A tryptophan in a surface loop is the most distinctive residue of this site on a DUF6869 domain-containing protein from Bradyrhizobium. The helices beside it offer a mix of hydrophobic and acidic side chains, and the binder is an antibody Fv. All structures and binding effects described here are computed, and none has been measured.

Target sequence: MRTSRAWVVQYSKADRDQDDNLFALMECERDLREDDPDGLIDLILEILKIETNPVLLSMLATGPLEEVISLATIDRIEREARANRRFHELLGDVWYYRAPKELKLRMDALVGGPRRR

Starting design: VH: DVQLQESGPSLVKPSQTLSLTCSVTGDSVRSNFWSWIRKFPGNRLEYMGYVSNRGETNYNPSLKSRISITRDTSKNQYYLDLNSVTTEDTATYYCANIVRGYWGQGTLVTVSA VL: DIVLTQSPATLSVTPGNSVSLSCRASQSVSKILHWYQQKSHESPRLLIKYVAYRESGIPSRFSGSGSGTDFTLSINSVETEDFGMYFCQQLKSEPFTFGGGTKLEIK

In silico complex, binder last:
Amino acid sequence: MRTSRAWVVQYSKADRDQDDNLFALMECERDLREDDPDGLIDLILEILKIETNPVLLSMLATGPLEEVISLATIDRIEREARANRRFHELLGDVWYYRAPKELKLRMDALVGGPRRR
Amino acid sequence: DVQLQESGPSLVKPSQTLSLTCSVTGDSVRSNFWSWIRKFPGNRLEYMGYVSNRGETNYNPSLKSRISITRDTSKNQYYLDLNSVTTEDTATYYCANIVRGYWGQGTLVTVSA
Amino acid sequence: DIVLTQSPATLSVTPGNSVSLSCRASQSVSKILHWYQQKSHESPRLLIKYVAYRESGIPSRFSGSGSGTDFTLSINSVETEDFGMYFCQQLKSEPFTFGGGTKLEIK
């Protein structure tokens, strides 16, 4: 598997199709999640900057984002949610009802309690 | 453990409004995309529309003057209203989350005089 | 609207043989295409999302390929529980249309 830095460079190339970036992420997601979860979050944020298709945004949330959220990453997830409105909104699509109790409480605080709107 | 369950009348008269409810457990209707899809006799599936995580709707143009999809986040339900039905609206109606691939069991609605 | 044309309409096969089902889009859907199976009296079951990603619990004899406008669902060594209807759905552009289906039946 490529390092997270090499992966980020590949995905930041200006002339890639937005859909190609997401599908390439799906292929590498498991390895990045285990080896470089911060790098996976970086790639999610880069795709979020350029992706406009609402179904693909939901795929980004319900796949890579949902899988990378853990007790190890939650501090960064909270920071990015405060700094980035689109990332905060994306978190609203994530399932975490089977997460450990501490993670559930922190996610509830981020997305406005028990799935409020 | 997400489950979707359709409910509503099984028989509707022509010119009336067909109203169905989808009850969702295990997830919130405030998240993801919640859709209605129907299956006609003869195995043809038709995407009808969705309500989004932001409460925005999108409708199949073939239905746009007759369809309304709404949600009630306090009851964790979303709804289909199809106005001015005819016998050609006879179908099995499904609620579904098209991103996650979860479907209800379907409910047959017959439109007849 | 993006029209999805599935062929053949009916495919008769002896269990143990392999088959391929075609889905062709009237314009590019990139890789944003799902495959569903529906048996009699059941709800549609998502088999494969985004052309090639099998859902959890779907046997490895199911596989998908394609991009753009031409897509294929392959079933290696068809089993008796595989008979039923197969639909493709595109999610590239609203409305998110389905194909007309292929009926897989015992020969």

Numbering is sequential along each chain and follows no antibody scheme. At the start, heavy-chain Val2, Asp27, Arg100 and Tyr102 gather around the target's Trp95, while the light chain covers the target's Phe23, Met26, Val55, Leu56 and Met59. Each new design is built from, and compared with, the best so far, called the working design.

The first design combines heavy-chain R100G with light-chain Y50V, and predicted binding is much weaker. In the starting design, Arg100 of CDR-H3 lies against the target's Thr62 and Trp95, forms a salt bridge with its Glu66 and hydrogen-bonds to its Asp93 backbone. Tyr50 of CDR-L2 rests on the target's Phe23 and Met59. The variant cannot be placed reliably on the target, so its contacts are unknown. Both replacements shrink a contacting side chain, and either or both could be responsible.

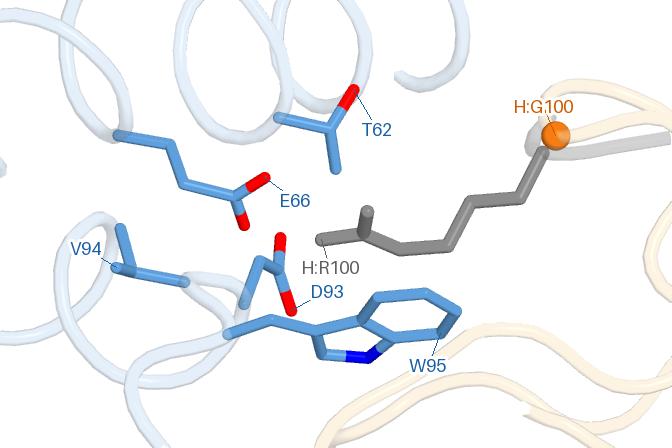
Heavy-chain R100G, with the old side chain in gray, the new residue in orange, and the target's Thr62, Glu66, Asp93 and Trp95 in blue. Dashes in these pictures mark polar contacts in a single prediction; a bond that most other predictions lack is treated as absent in the text.

Light-chain Y50E leaves predicted affinity about the same. The glutamate gives up the tyrosine's contacts with the target's Phe23 and Met59 and leans on its Met26 instead. An aromatic ring therefore seems optional here, perhaps because the new contact offsets the old ones. The working design keeps Tyr50.

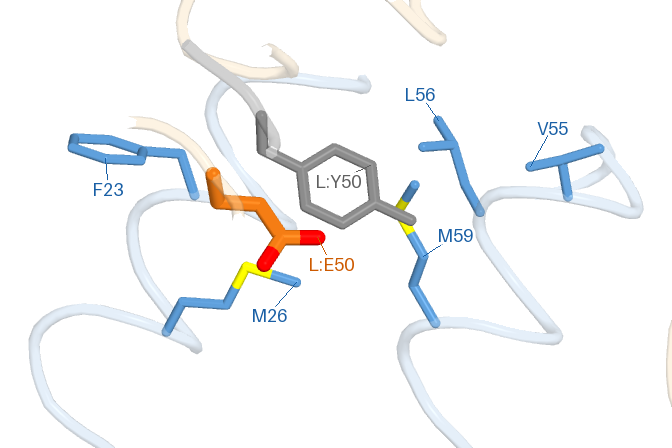
Light-chain Y50E beside the target's Phe23, Met26 and Met59.

Heavy-chain R100N together with light-chain K31A is predicted to weaken binding greatly. Asparagine cannot form the arginine's salt bridge with the target's Glu66, and alanine lacks the long side chain that Lys31 of CDR-L1 lays against the target's Phe23. No dependable model of the complex emerges, and the two effects cannot be separated.

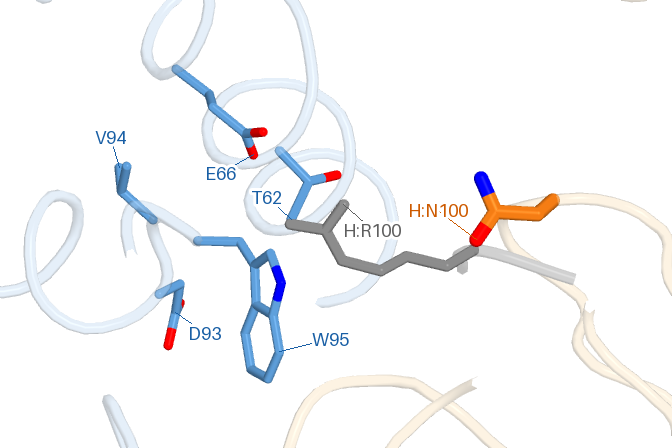
Heavy-chain R100N with the target's Thr62, Glu66, Asp93 and Trp95.

For light-chain L91R, the predicted effect is strongly negative. Leu91, in CDR-L3, makes a hydrophobic contact with the target's Val55, as does light-chain Phe96. The variant's binding geometry is uncertain, but a long, charged side chain probably fits poorly in this nonpolar spot, where it would shed water with little compensation.

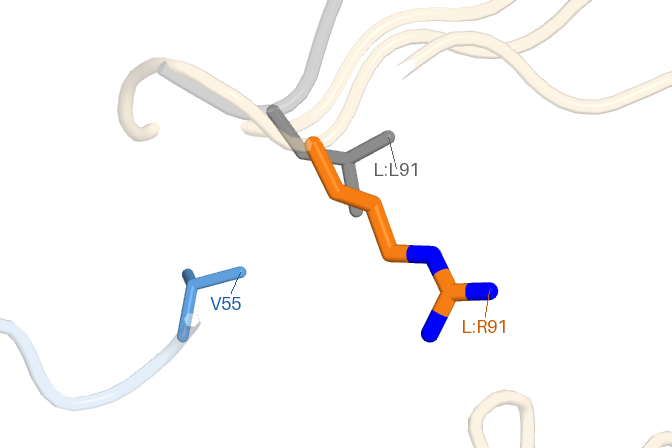
Light-chain L91R next to the target's Val55.

With heavy-chain R30S and R100Y, predicted affinity is far lower. Arg30 of CDR-H1 originally touches the target's Arg117, while Arg100 pairs with the target's Glu66. Serine is much shorter than arginine, and tyrosine puts a rigid, neutral ring in place of a flexible cation. The new contacts cannot be assigned with confidence, and neither replacement can be singled out.

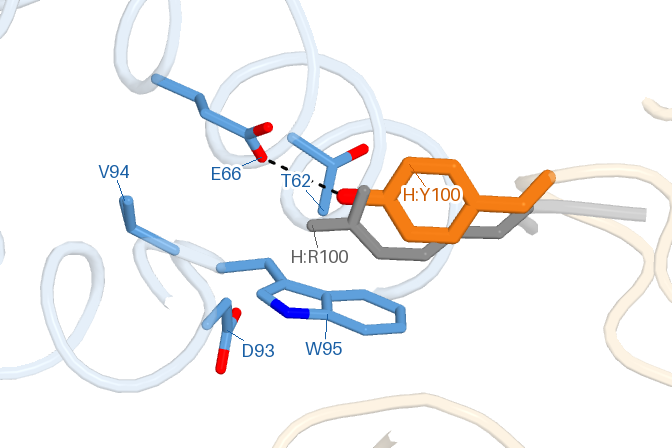
Heavy-chain R100Y among the target's Thr62, Glu66, Asp93 and Trp95.

Pairing light-chain I32F and Y53M is expected to hurt binding. In the working design, Ile32 of CDR-L1 sits against the target's Phe23 and Leu56, and Tyr53 of CDR-L2 against its Met26. Both new residues are hydrophobic, so the trouble may lie in shape. Without a trustworthy arrangement of the complex, that remains a guess for either position.

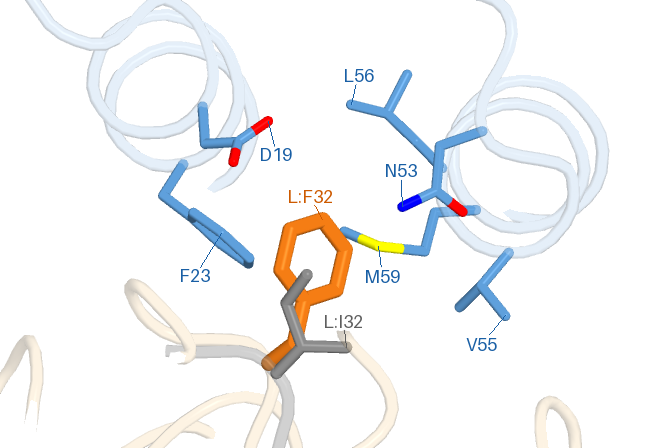
Light-chain I32F near the target's Phe23, Val55, Leu56 and Met59.

Heavy-chain R100K, made alone, is predicted to weaken binding. Lysine keeps the positive charge but lacks arginine's flat guanidinium group, which can lie against a ring and donate several hydrogen bonds. The variant has no reliable placement, though the result suggests that charge alone does not reproduce the fit to the target's Thr62, Glu66, Asp93 and Trp95.

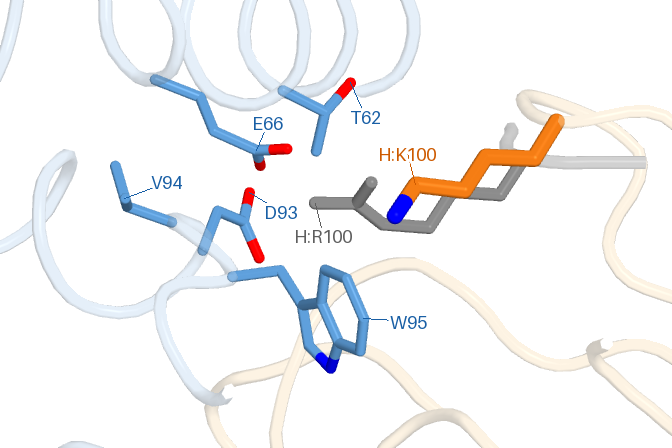
Heavy-chain R100K alongside the target's Thr62, Glu66, Asp93 and Trp95.

Heavy-chain R100V gives lower predicted affinity. Valine's short, branched side chain can form neither the salt bridge to the target's Glu66 nor any hydrogen bond. Where it would sit is unresolved, but a purely nonpolar residue seems a poor match for this partly polar surface. The working design is still the starting one.

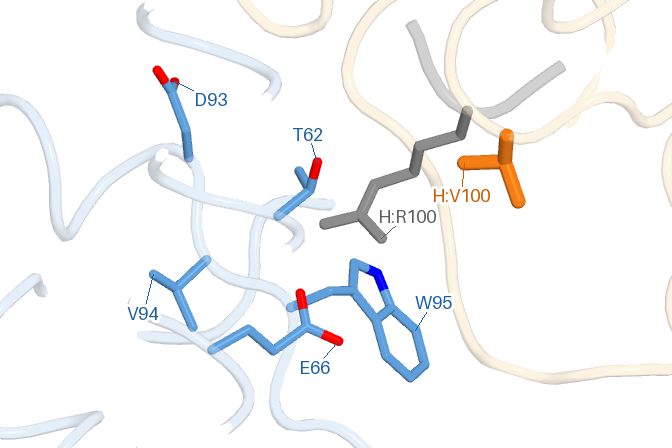
Heavy-chain R100V with the target's Thr62, Glu66, Asp93 and Trp95.

Heavy-chain D27P is predicted to strengthen binding. Asp27, in CDR-H1, touches and hydrogen-bonds to the target's Trp95 and forms a salt bridge with its Arg115. Proline keeps only the packing against Trp95, but other contacts appear. Heavy-chain Asn32 hydrogen-bonds to that tryptophan, heavy-chain Trp34 rests against it, and heavy-chain Phe33 reaches the target's Val55. Because proline restricts the backbone, it may hold the loop in a shape worth more than the lost polar bonds. D27P enters the working design.

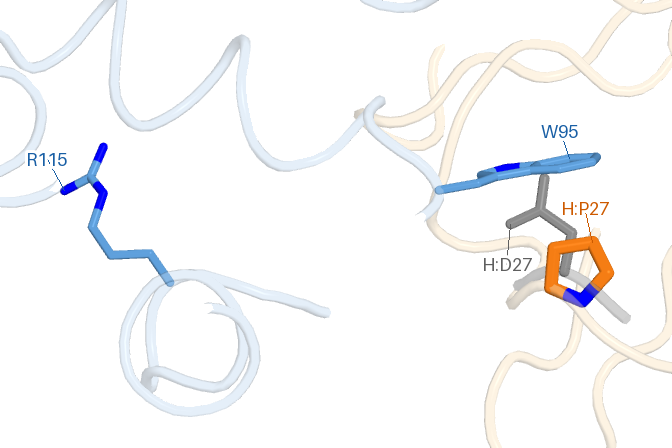
Heavy-chain D27P beside the target's Trp95 and Arg115.

On this background, heavy-chain R100N alone has a roughly neutral predicted effect. Asparagine loses the bonds to the target's Glu66 and Asp93, but stays against its Trp95 and hydrogen-bonds to its Thr62. Heavy-chain Asn32 trades its hydrogen bond with Trp95 for packing, heavy-chain Asn97 also meets that ring, and heavy-chain Val99 reaches the target's Val55. Light-chain Ile32 leaves the target's Phe23.

The salt bridge thus appears dispensable when other contacts compensate. The contrast with the earlier R100N design could reflect light-chain K31A there, heavy-chain Pro27 here, or both. The working design retains Arg100.

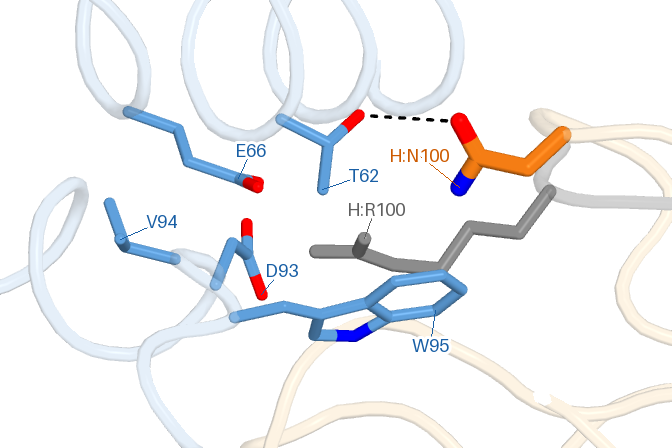
Heavy-chain R100N near the target's Thr62, Glu66, Asp93 and Trp95.

With light-chain Y53D, predicted binding is essentially unchanged. The tyrosine's contact with the target's Met26 disappears, and the aspartate finds no lasting partner. That contact apparently contributes little, and the replacement is not carried forward.

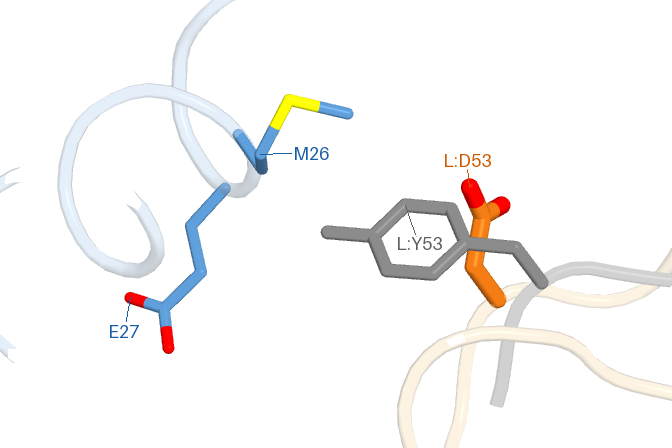
Light-chain Y53D with the target's Met26 and Glu27.

Heavy-chain N53I combined with light-chain K31H is expected to help binding. In CDR-H2, Asn53 touches and hydrogen-bonds to the target's Asp93, whereas isoleucine drops the bond and lies across the target's Gly92 and Asp93. In CDR-L1, histidine keeps the lysine's contact with the target's Phe23. Heavy-chain Asn32 loses its hydrogen bonds to the target's Trp95 and Asp93 backbone. Better packing at either replaced position may outweigh those losses, but the credit cannot be divided. Both replacements join the working design.

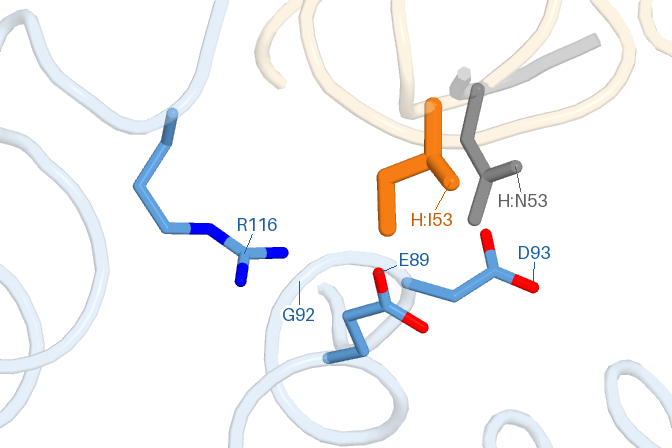
Heavy-chain N53I beside the target's Glu89, Gly92 and Asp93.

For light-chain H31R, the predicted effect is positive. Arginine lies against the target's Phe23, as histidine and lysine do, and heavy-chain Asn32 gains packing against the target's Asp93. A flat, charged guanidinium group may suit the phenyl ring especially well through a cation–π interaction, although the contacts alone do not distinguish the three residues. Arg31 is carried forward.

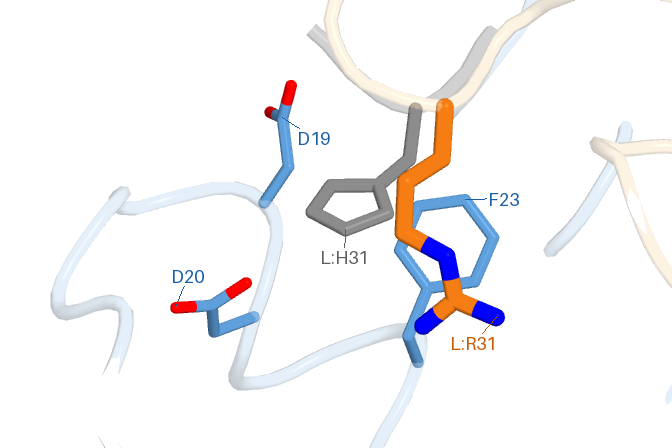
Light-chain H31R with the target's Asp19, Asp20 and Phe23.

Light-chain S30K makes little difference to predicted affinity. Ser30, in CDR-L1, hydrogen-bonds to the target's Asp19, and lysine turns this into a salt bridge. The cost of desolvating and ordering a flexible, charged side chain may cancel the added attraction. Ser30 stays.

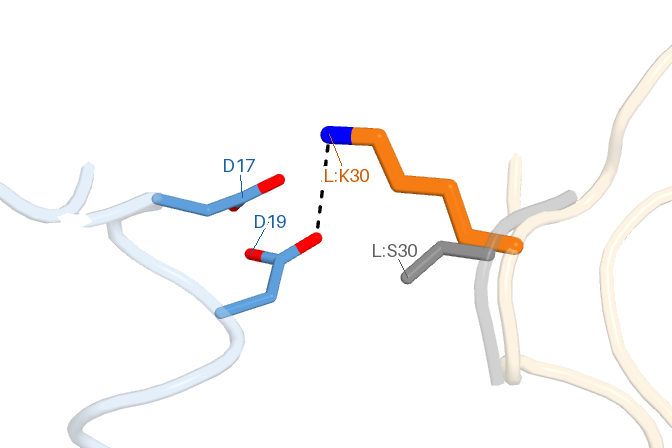
Light-chain S30K near the target's Asp17 and Asp19.

Heavy-chain P27D restores the starting residue, and predicted binding is weaker. In the working design, Pro27 rests on the target's Trp95 and Tyr97, while the aspartate only grazes the target's Tyr97, Lys104 and Arg116. Heavy-chain Ser31 loses its hydrogen bond to Trp95, and both it and heavy-chain Ile53 lose their packing against the target's Asp93. This supports the idea that proline organizes the surrounding contacts, and Pro27 remains.

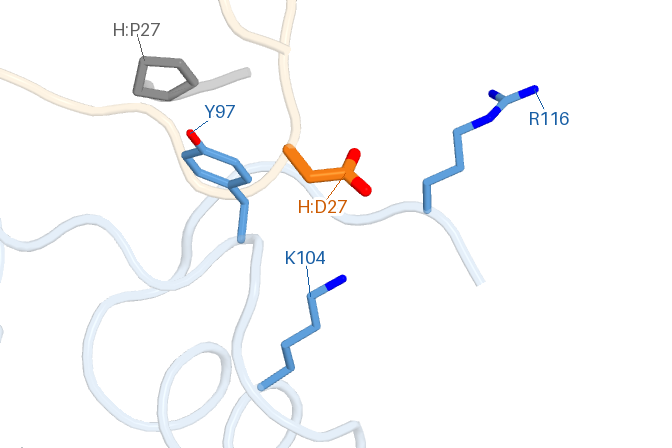
Heavy-chain P27D with the target's Tyr97, Lys104 and Arg116.

The best design overall carries heavy-chain D27P and N53I and light-chain K31R, the last reached by way of histidine. Its predicted binding is much stronger than that of the starting design, and its interface is modelled with confidence.

Final design: VH: DVQLQESGPSLVKPSQTLSLTCSVTGPSVRSNFWSWIRKFPGNRLEYMGYVSIRGETNYNPSLKSRISITRDTSKNQYYLDLNSVTTEDTATYYCANIVRGYWGQGTLVTVSA VL: DIVLTQSPATLSVTPGNSVSLSCRASQSVSRILHWYQQKSHESPRLLIKYVAYRESGIPSRFSGSGSGTDFTLSINSVETEDFGMYFCQQLKSEPFTFGGGTKLEIK

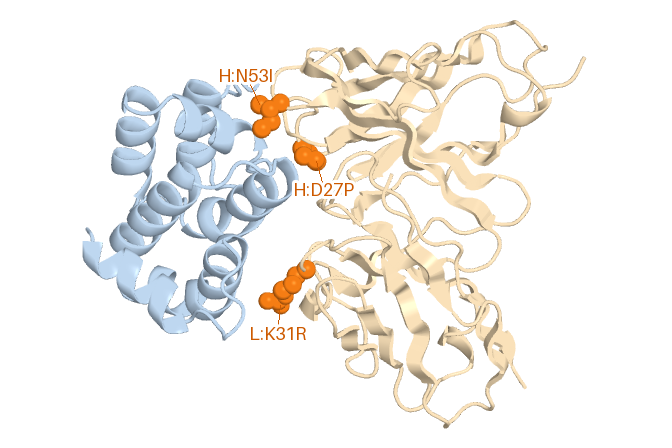
The whole final complex, with the target in pale blue, the binder in pale orange and the side chains that differ from the start as orange spheres.

The predictions favor a binder that surrounds the target's Trp95, here with heavy-chain Val2, Pro27, Trp34, Arg100 and Tyr102 and a hydrogen bond from heavy-chain Ser31. Proline is preferred to aspartate at heavy-chain position 27. Heavy-chain position 100 seems to need both packing and well-placed hydrogen bonding, which arginine supplies and asparagine matches in a design carrying Pro27. Lysine and valine are disfavored there, while glycine and tyrosine appear only in unfavorable pairs. Isoleucine at heavy-chain position 53 fits over the target's Gly92 and Asp93, though its own contribution is not isolated.

On the light chain, the predictions favor arginine at position 31 against the target's Phe23, and nonpolar leucine over arginine at position 91 against the target's Val55. They argue against combining light-chain I32F and Y53M. Light-chain positions 30, 50 and 53 each tolerate the charged residue tried, without predicted gain. Overall, close packing and a well-shaped CDR-H1 appear to count for more than extra salt bridges.